Researcher: The starting design is an antibody Fv against a DksA C4-type domain-containing protein from Pilimelia.

The target sequence is: MSRAMSEAEFVEFATVQIAVIDRALARHRPAGGHCCSCGQTLPCPPAETLRLRRRHYAGCIETARATAYGARPAENGR

The Fv, numbered sequentially along each chain, is: VH: QVQLQESGPGLVKPSETLSLTCAVSGYSISSGYAWGWIRQPPGKGLEWIGSILGPRFPYYNPSLKSRVTISVDTSKNQFSLKLSSVTAADTAVYYCAGISIYYEAIDNWGQGTLVTVSS VL: QSVLTQPPSVSAAPGQKVTISCSGSSSNIGWEYVSWYQQLPGTAPKKLIYDDSNRASGIPDRFSGSKSGTSATLGITGLQTGDEADYYCGTSPGSTEFVFGGGTKLEIK

Backbone model:
């Protein structure tokens, strides 16, 4: 019944993960001085973790986009 | 490569809704870019209005968010801006934009369209 | 009022060097990637610098970007009359928003 996720399906999945991460990050904004809105000092450890995960998914989308629309001829033609 | 073109009325009456569309060519709107709107009042600086990540995840400038709606029409490869209850302060050149979510930078800009709010 | 502060204008003669500052805070410049945009008179802006210091495609190496603490700097050497433009820094606070500096007009005299 289950099947491997297509590239387009993975891009959609990654987009949803970024949006979820962005909502979580909204609770970890700098709040003046060296303080985060969550009450911790900057740099806020939960925010650091979320930013790394976000960059991972954004990189996956960037790679998929380069493959579909901007793959360079030097490695596989275009 | 990616080309963005704004369209819509150049004149809007106060209290009405400013409505613009951006046609995207050379790229799928479903590509994983964020698609955004930026404005510039004559002689003044740039102001980000908002952007949309996929068809369901808009982000809005907090100073405008009560009046802004950004949406995507994937069948037409277009996205749009609605800004309600306009005043003369909303007179500006409006740019549509393609925004890299990885680099968090604006890769592509439309050429801009002047919208004047006047009675 | 912008949270990213740029000088309103800078000027220099052809062939000289200028720097344009963008002052912010630990919450924006100290935390987020900085990008720079050039707006030639009567045209749309275009990306010059992204990821703090990387030049966009086609941008000559006399344009440079750097960041230290809560301040970012655009450097332009070998100034040409065609460099006369408005320059904006930008960051993406919380990865969900986008903020521009107030802009700097570069005059070549």
């Amino acid at each position: 019944m289950s099947r491997a996720m297509s590239e387009a399906e993975f891009v959609e999945f990654a987009t949803v993960q970024i949006a979820v991460i962005d909502r979580a990050l909204a609770r970890h904004r700098p709040a003046g001085g060296h303080c985060c809105s969550c009450g911790q000092t900057l740099p806020c450890p939960p925010a650091e973790t979320l930013r790394l995960r976000r960059r991972h998914y954004a990189g996956c989308i960037e790679t998929a986009r380069a493959t579909a629309y901007g793959a360079r001829p030097a490695e596989n033609g275009r | 490569q990616v080309q963005l073109q704004e369209s819509g009325p150049g004149l809007v009456k106060p209290s009405e809704t400013l409505s613009l569309t951006c046609a995207v060519s050379g790229y799928s709107i479903s590509s994983g870019y964020a698609w955004g709107w930026i404005r510039q009042p004559p002689g003044k600086g740039l102001e980000w209005i908002g952007s949309i990540l996929g068809p369901r995840f808009p982000y809005y400038n907090p100073s405008l968010k009560s009046r802004v709606t950004i949406s995507v029409d994937t069948s037409k490869n277009q996205f749009s801006l609605k800004l309600s209850s306009v005043t003369a302060a909303d007179t500006a050149v409006y740019y549509c934009a393609g925004i890299s979510i990885y680099y968090e930078a604006i890769d592509n800009w439309g050429q801009g369209t002047l919208v004047t709010v006047s009675s | 009022q912008s949270v990213l502060t740029q000088p309103p204008s800078v000027s220099a003669a052809p062939g000289q060097k200028v720097t344009i500052s963008c002052s912010g805070s630990s919450s924006n410049i100290g935390w987020e990637y900085v990008s720079w945009y050039q707006q030639l008179p009567g045209t749309a802006p275009k990306k010059l610098i992204y990821d703090d210091s990387n030049r966009a495609s086609g941008i000559p190496d006399r344009f440079s970007g750097s960041k230290s603490g809560t301040s970012a700097t655009l450097g332009i050497t070998g100034l040409q009359t065609g460099d006369e433009a408005d320059y904006y820094c930008g960051t993406s606070p919380g990865s969900t928003e986008f903020v521009f500096g107030g802009g700097t007009k570069l005059e070549i005299k």

How does it sit?

Modeller: Mostly against the target's helices. Heavy CDR-H1 lies on target R65 and Y69, CDR-H2 covers T15, V16, I18 and A19, and CDR-H3 meets R54, R55, A58 and G59. The light chain reaches target D22, P30, A47, R51, R54 and R55. All structures and outcomes here come from computation, not from experimental measurement.

Researcher: What happens with heavy G32L and Y33D plus light E32Y and S95W?

Modeller: Predicted affinity is lower. Originally, heavy G32 grazes target I61 and R65, heavy Y33 rests on R65, light E32 pairs with R51, and light S95 hydrogen-bonds to the R54 backbone. The variant has no reliable pose, so lost charge pairing and crowding are only possible causes. The starting design remains the current lead.

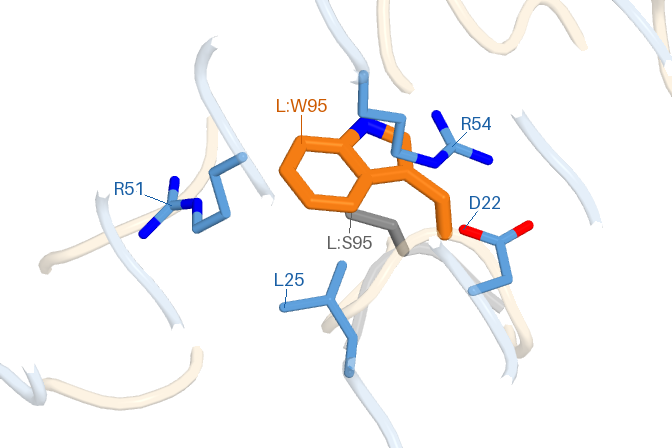
Light S95W, overlaid on the earlier pose near target D22, L25, R51 and R54, with the old side chain gray, the new one orange and target residues blue. Throughout, dashed lines are the polar contacts of just the one model drawn; the text follows the consensus of the predictions, so the two can differ.

Researcher: And heavy Y33K alone?

Modeller: Computed binding goes up. The tyrosine lay against target R65, whereas the lysine finds no lasting partner. Heavy L53 gains target A19, and heavy S31 loses R65. These shifts don't clearly explain the gain, but Y33K enters the current lead.

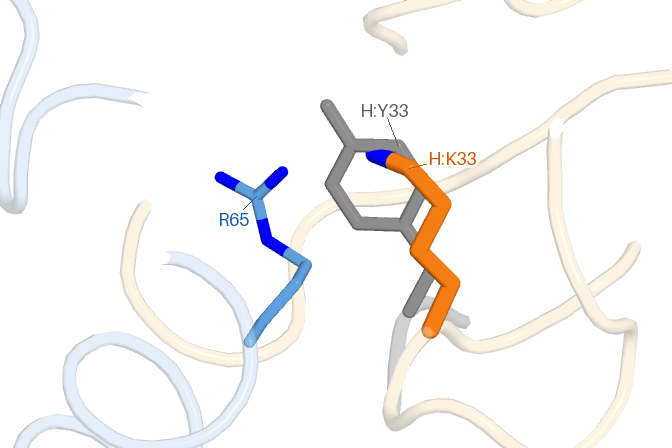
Heavy Y33K beside target R65.

Researcher: What about light S26L with Y33H?

Modeller: The pair is predicted to weaken binding greatly and is dropped. Light S26 only brushes target P30, but light Y33 both lies against R55 and hydrogen-bonds to it. Histidine may be too short for that role, though no dependable pose emerges and neither substitution is isolated.

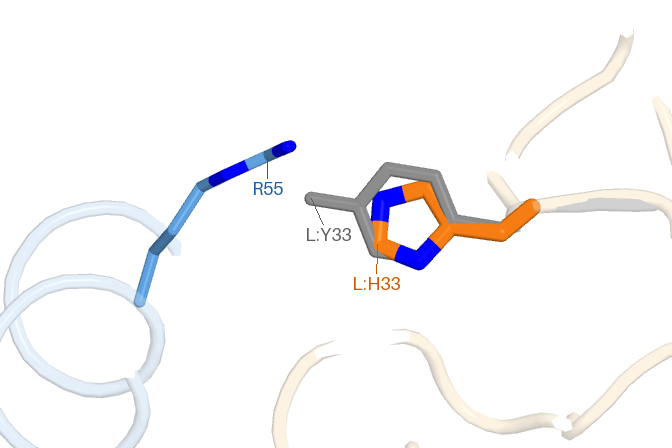
Light Y33H near target R55, overlaid on the earlier pose.

Researcher: How does heavy Y27E fare?

Modeller: It is predicted to be neutral. The glutamate replaces packing on target R65 with a salt bridge and also touches Y69. However, heavy K33 now sits near the similarly charged R65, heavy I101 loses its hydrogen bond to the R54 backbone, and light K47 loses its bridge to E75. Gains and losses may cancel, and the current lead stands.

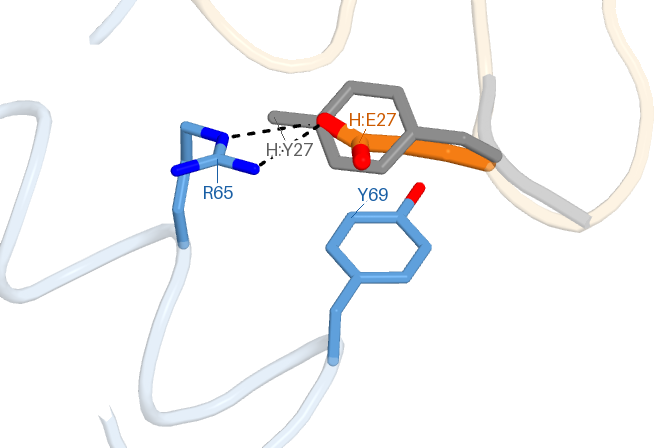
Heavy Y27E with target R65 and Y69.

Researcher: Suppose heavy Y27E comes with heavy Y59K?

Modeller: Together they are predicted to strengthen binding, and both are kept. Heavy E27 again bridges to target R65. In CDR-H2, Y59 scarcely reached target A19, and K59 holds no steady contact. Light S95 gains a hydrogen bond to target D22, while light T96 leaves it. Since Y27E alone made no difference, Y59K appears to matter, perhaps indirectly or only in this pairing.

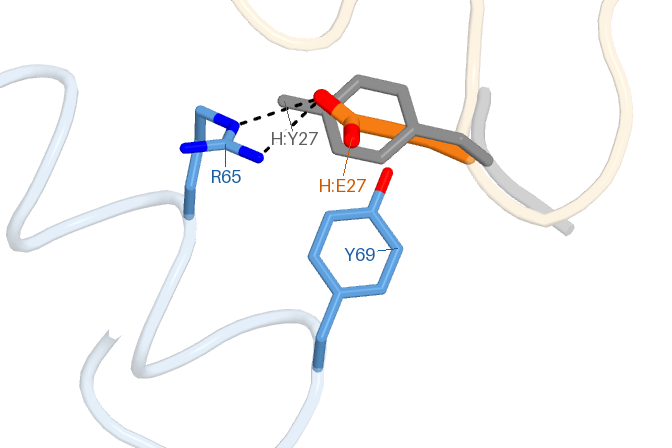
Heavy Y27E in the paired variant, with target R65 and Y69.

Researcher: What do heavy S100T and Y102W with light W31L and S57D do?

Modeller: Predicted affinity is far lower, so none is retained. In the current lead, heavy Y102 spreads over target R55, A58, G59, E62 and R78, and light W31 covers P30, A47 and R51. Both serines contribute little contact. Resizing the aromatic residues plausibly spoils the fit, but the variant cannot be placed with confidence.

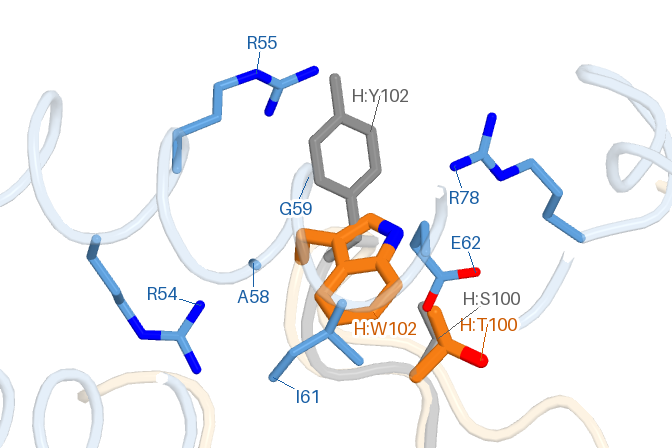
Heavy Y102W and S100T overlaid on the earlier pose, near target R54, R55, A58, G59 and E62.

Researcher: And heavy I101V and Y103R with light S27G and Y50R?

Modeller: Computed binding is essentially unchanged. Heavy V101 keeps the hydrogen bond to the R54 backbone and packs on target A58 instead of I18. Heavy R103 trades contact with target R78 for salt bridges to E62 and E75. Light G27 loses P30, and light R50 still touches E75 but gives up the tyrosine's hydrogen bonds to the E75 and N76 backbone. The new charge pairs may just offset the losses. Nothing carries forward.

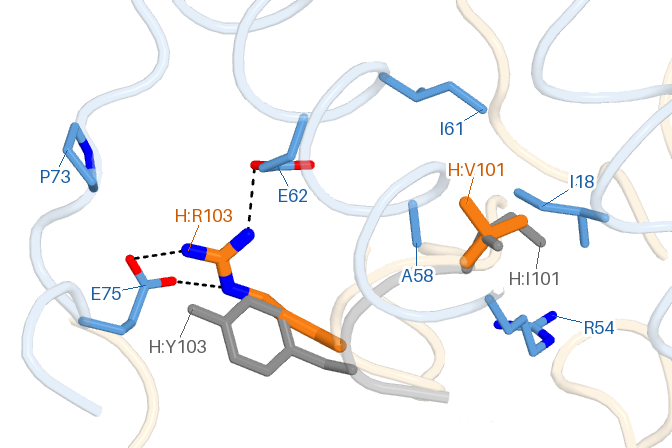
Heavy I101V and Y103R among target I18, R54, A58, E62 and E75.

Researcher: What is the effect of heavy F57W with Y102D?

Modeller: They are predicted to be strongly deleterious, leaving the current lead in place. Heavy F57 covers target V16 and A19, where tryptophan may be too large. Aspartate at heavy 102 would remove the ring over A58 and G59 and bring negative charge near E62. Both explanations are inferences, since the pose is unresolved.

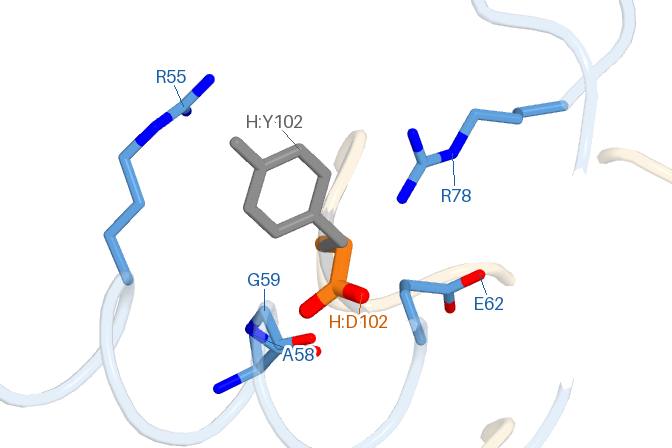
Heavy Y102D overlaid on the earlier pose, by target R55, A58, G59, E62 and R78.

Researcher: How about heavy S100T with light E32N, P93E and F98W?

Modeller: Predicted affinity is higher, and this becomes the current lead. Heavy T100 packs against target E62, which serine hardly reached. Light N32 gives up the glutamate's salt bridge to target R29, and light E93 in CDR-L3 takes it over. Light 98 has no stable target contact either way. Heavy K59 now pairs with target D22, though near the positive R54, while heavy I101 loses its R54 hydrogen bond. Better packing and charge pairing may contribute, but no single substitution can be credited.

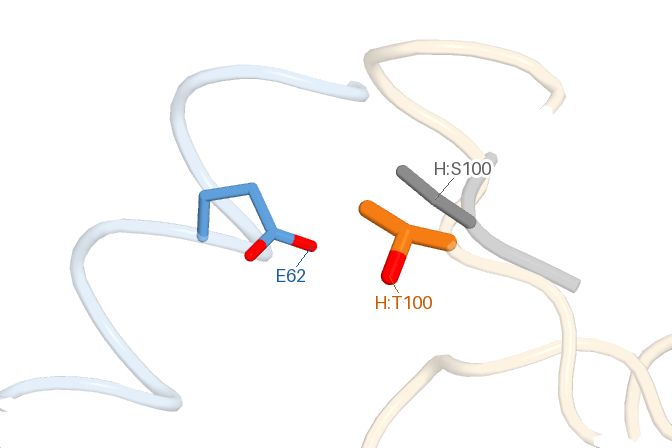
Heavy S100T next to target E62.

Researcher: What comes of heavy I101K and light A56T?

Modeller: Computed binding goes down, and both are discarded. Heavy I101 rested on the hydrophobic target I18, whereas lysine brings its charge close to R54. Light S95 also loses packing on D22. Light 56 makes no steady contact before or after, so repulsion and lost packing at heavy 101 are the likelier cause.

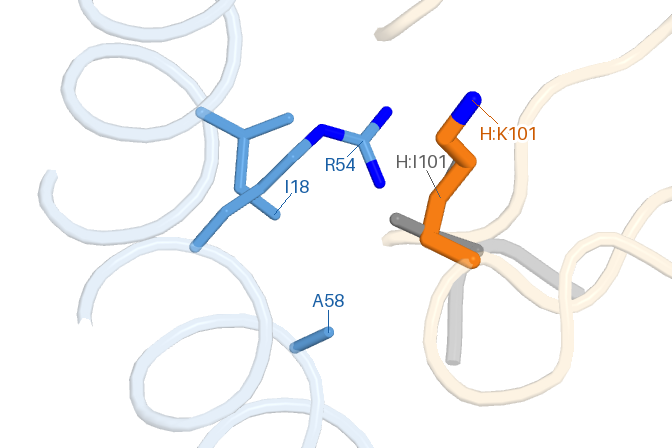
Heavy I101K with target I18, R54 and A58.

Researcher: And heavy S28G, L53Y and Y102K with light D51Y?

Modeller: This set is predicted to weaken binding sharply and is not adopted. In the current lead, heavy S28 hydrogen-bonds to target Y69 through backbone, heavy L53 fits against T15 and I18, and light D51 skims R55. Lysine at heavy 102 would replace a ring with positive charge beside R55. With no trustworthy pose, the blame cannot be divided.

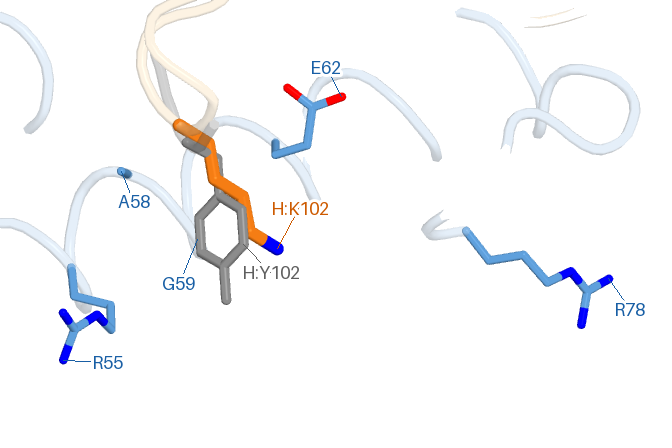
Heavy Y102K with target R55, A58, G59, E62 and R78.

Researcher: What does light N54K do by itself?

Modeller: Predicted affinity stays about level. Neither side chain at this CDR-L2 position engages the target steadily, which probably explains the indifference. The current lead keeps asparagine.

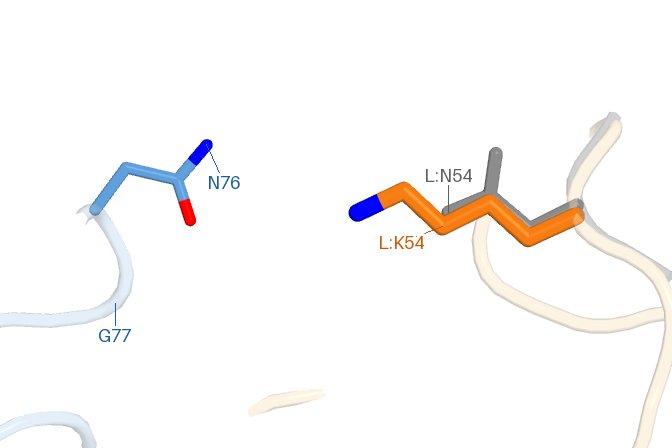
Light N54K near target N76 and G77.

Researcher: How do heavy Y102F and light T96E compare?

Modeller: They are predicted to be neutral and are left out. Phenylalanine still covers target A58, G59 and E62, exchanging R55 for R78, and light Y33 also slips off R55. Light E96 hydrogen-bonds to the target R23 backbone, where threonine only grazed A26. The ring at heavy 102 seems more important than its hydroxyl, although E96 could mask a small loss.

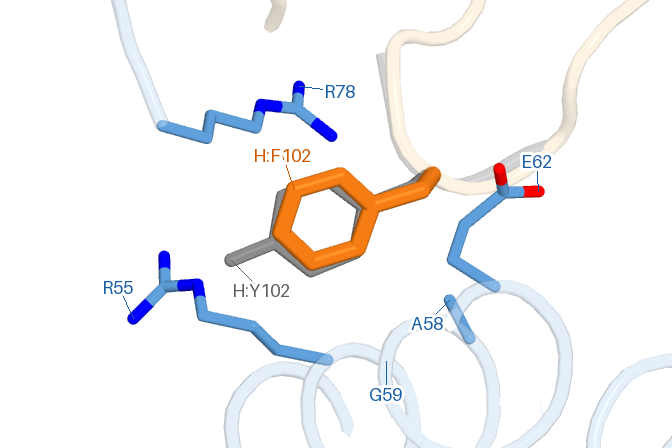
Heavy Y102F against target R55, A58, G59, E62 and R78.

Researcher: And light A56S?

Modeller: Computed binding hardly moves. Like alanine, serine has no persistent target contact here, so its hydroxyl apparently adds nothing. The current lead is unchanged.

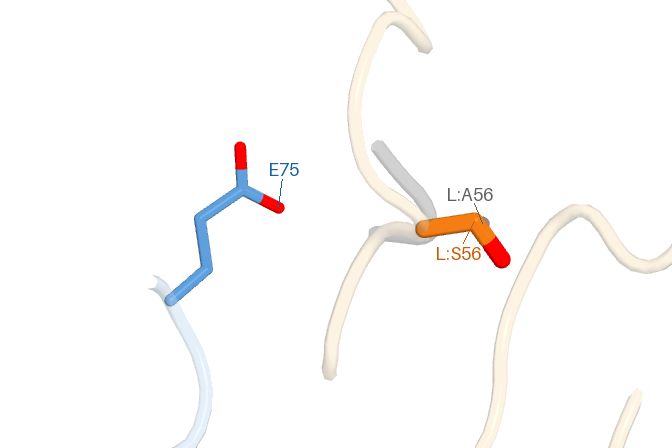
Light A56S near target E75.

Researcher: What about heavy K33D and E104T with light G94N and S95F?

Modeller: Predicted affinity falls steeply, and the set is dropped. Aspartate might seem a better neighbour for target R65 than heavy K33, but threonine cannot keep the salt bridge from heavy E104 to R54. Light G94 just reaches R29, and light S95 nestles against D22 and L25, hydrogen-bonding to the D22 and A26 backbone. Phenylalanine may not fit there, though no convincing pose is available to show it.

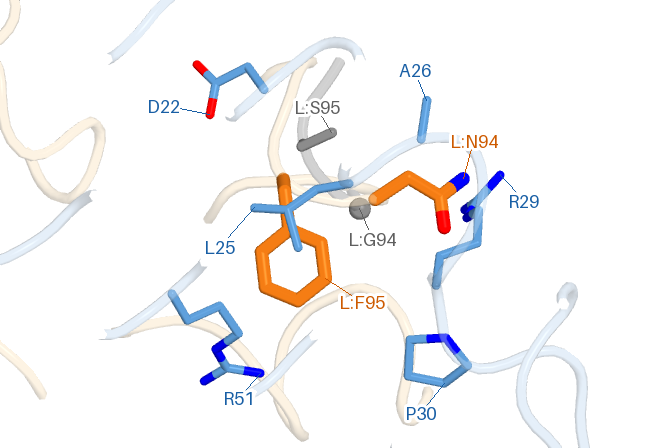
Light S95F and G94N overlaid on the earlier pose, near target D22, L25, A26 and R29.

Researcher: What happens with heavy L53N and Y102W plus light W31Q and Y33E?

Modeller: Computed binding goes far down, so the current lead holds. Polar side chains replace heavy L53 on target T15 and I18, light Y33 on R55, and light W31 across L25, H28, R29, P30 and R51. Heavy 102 also grows over the A58 and G59 patch. Lost packing is a reasonable guess, but this round gives no settled pose either.

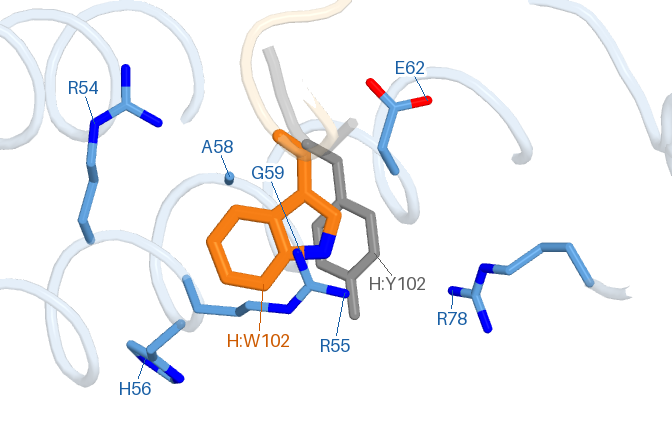
Heavy Y102W overlaid on the earlier pose, around target R55, A58, G59 and E62.

Researcher: And heavy E27Y with light N28L, W31Y and N54K?

Modeller: The combination is predicted to be highly deleterious and is not kept. Heavy Y27 packs on target R65 and Y69 but loses the glutamate's bridges to R65 and R72. Light Y31 retains only R51 from the tryptophan's broad footprint. Light 28 has no steady contact either way, and light K54, neutral alone, barely reaches R78. New contacts, including heavy R56 with target E12, don't compensate. The losses at heavy 27 and light 31 are the likeliest causes.

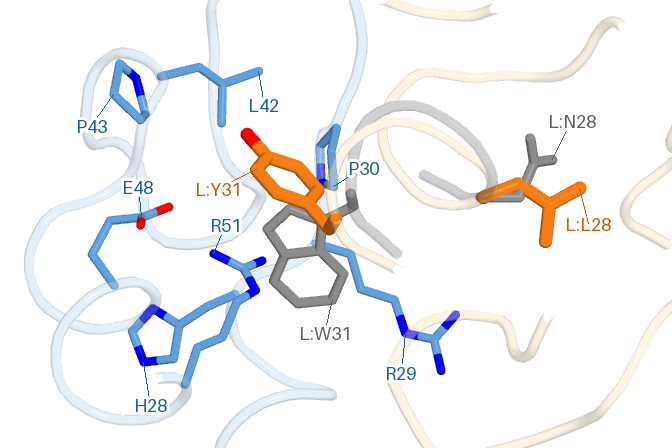
Light W31Y and N28L near target H28, R29, P30 and R51.

Researcher: Which design is best overall?

Modeller: The current lead, carrying heavy Y27E, Y33K, Y59K and S100T with light E32N, P93E and F98W. Its predicted affinity is far higher than the starting design's, and its interface is modelled with confidence.

Its sequence is: VH: QVQLQESGPGLVKPSETLSLTCAVSGESISSGKAWGWIRQPPGKGLEWIGSILGPRFPKYNPSLKSRVTISVDTSKNQFSLKLSSVTAADTAVYYCAGITIYYEAIDNWGQGTLVTVSS VL: QSVLTQPPSVSAAPGQKVTISCSGSSSNIGWNYVSWYQQLPGTAPKKLIYDDSNRASGIPDRFSGSKSGTSATLGITGLQTGDEADYYCGTSEGSTEWVFGGGTKLEIK

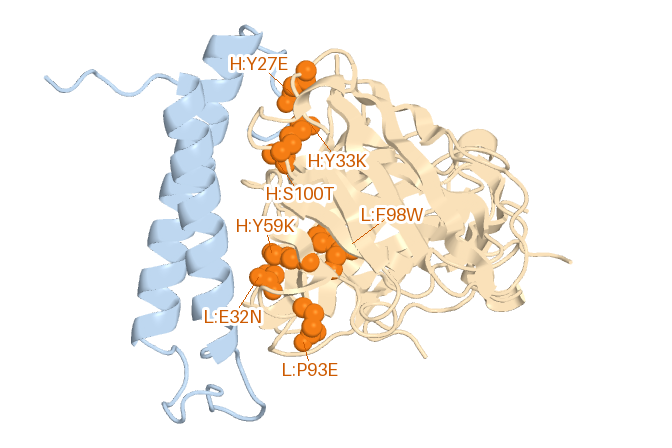
The final complex, with the target pale blue, the binder pale orange and side chains that differ from the start as orange spheres.

Researcher: So what does this target want from a binder?

Modeller: The predictions favor a packed centre with matched charges around it. That means a tyrosine or phenylalanine at heavy 102 over target A58 and G59, tryptophan at light 31 across P30 and R51, and tyrosine at light 33 on R55. Hydrophobic heavy L53, F57 and I101 suit the helix from T15 to A19, and a small polar residue at light 95 suits D22 and L25. Glutamates at heavy 27, heavy 104 and light 93 meet target R65 and R72, R54, and R29 respectively, while heavy K59 pairs with D22. Lysine is also favored at heavy 33, for reasons the contacts leave unclear.

The predictions argue against lysine at heavy 101, charge or extra bulk at heavy 102, large rings at light 95, and smaller residues at light 31 or 33. Those warnings come from combined substitutions, so they apply to each position only tentatively. Small changes at light 54 and 56 offer little, and a new salt bridge need not raise predicted affinity when other contacts give way.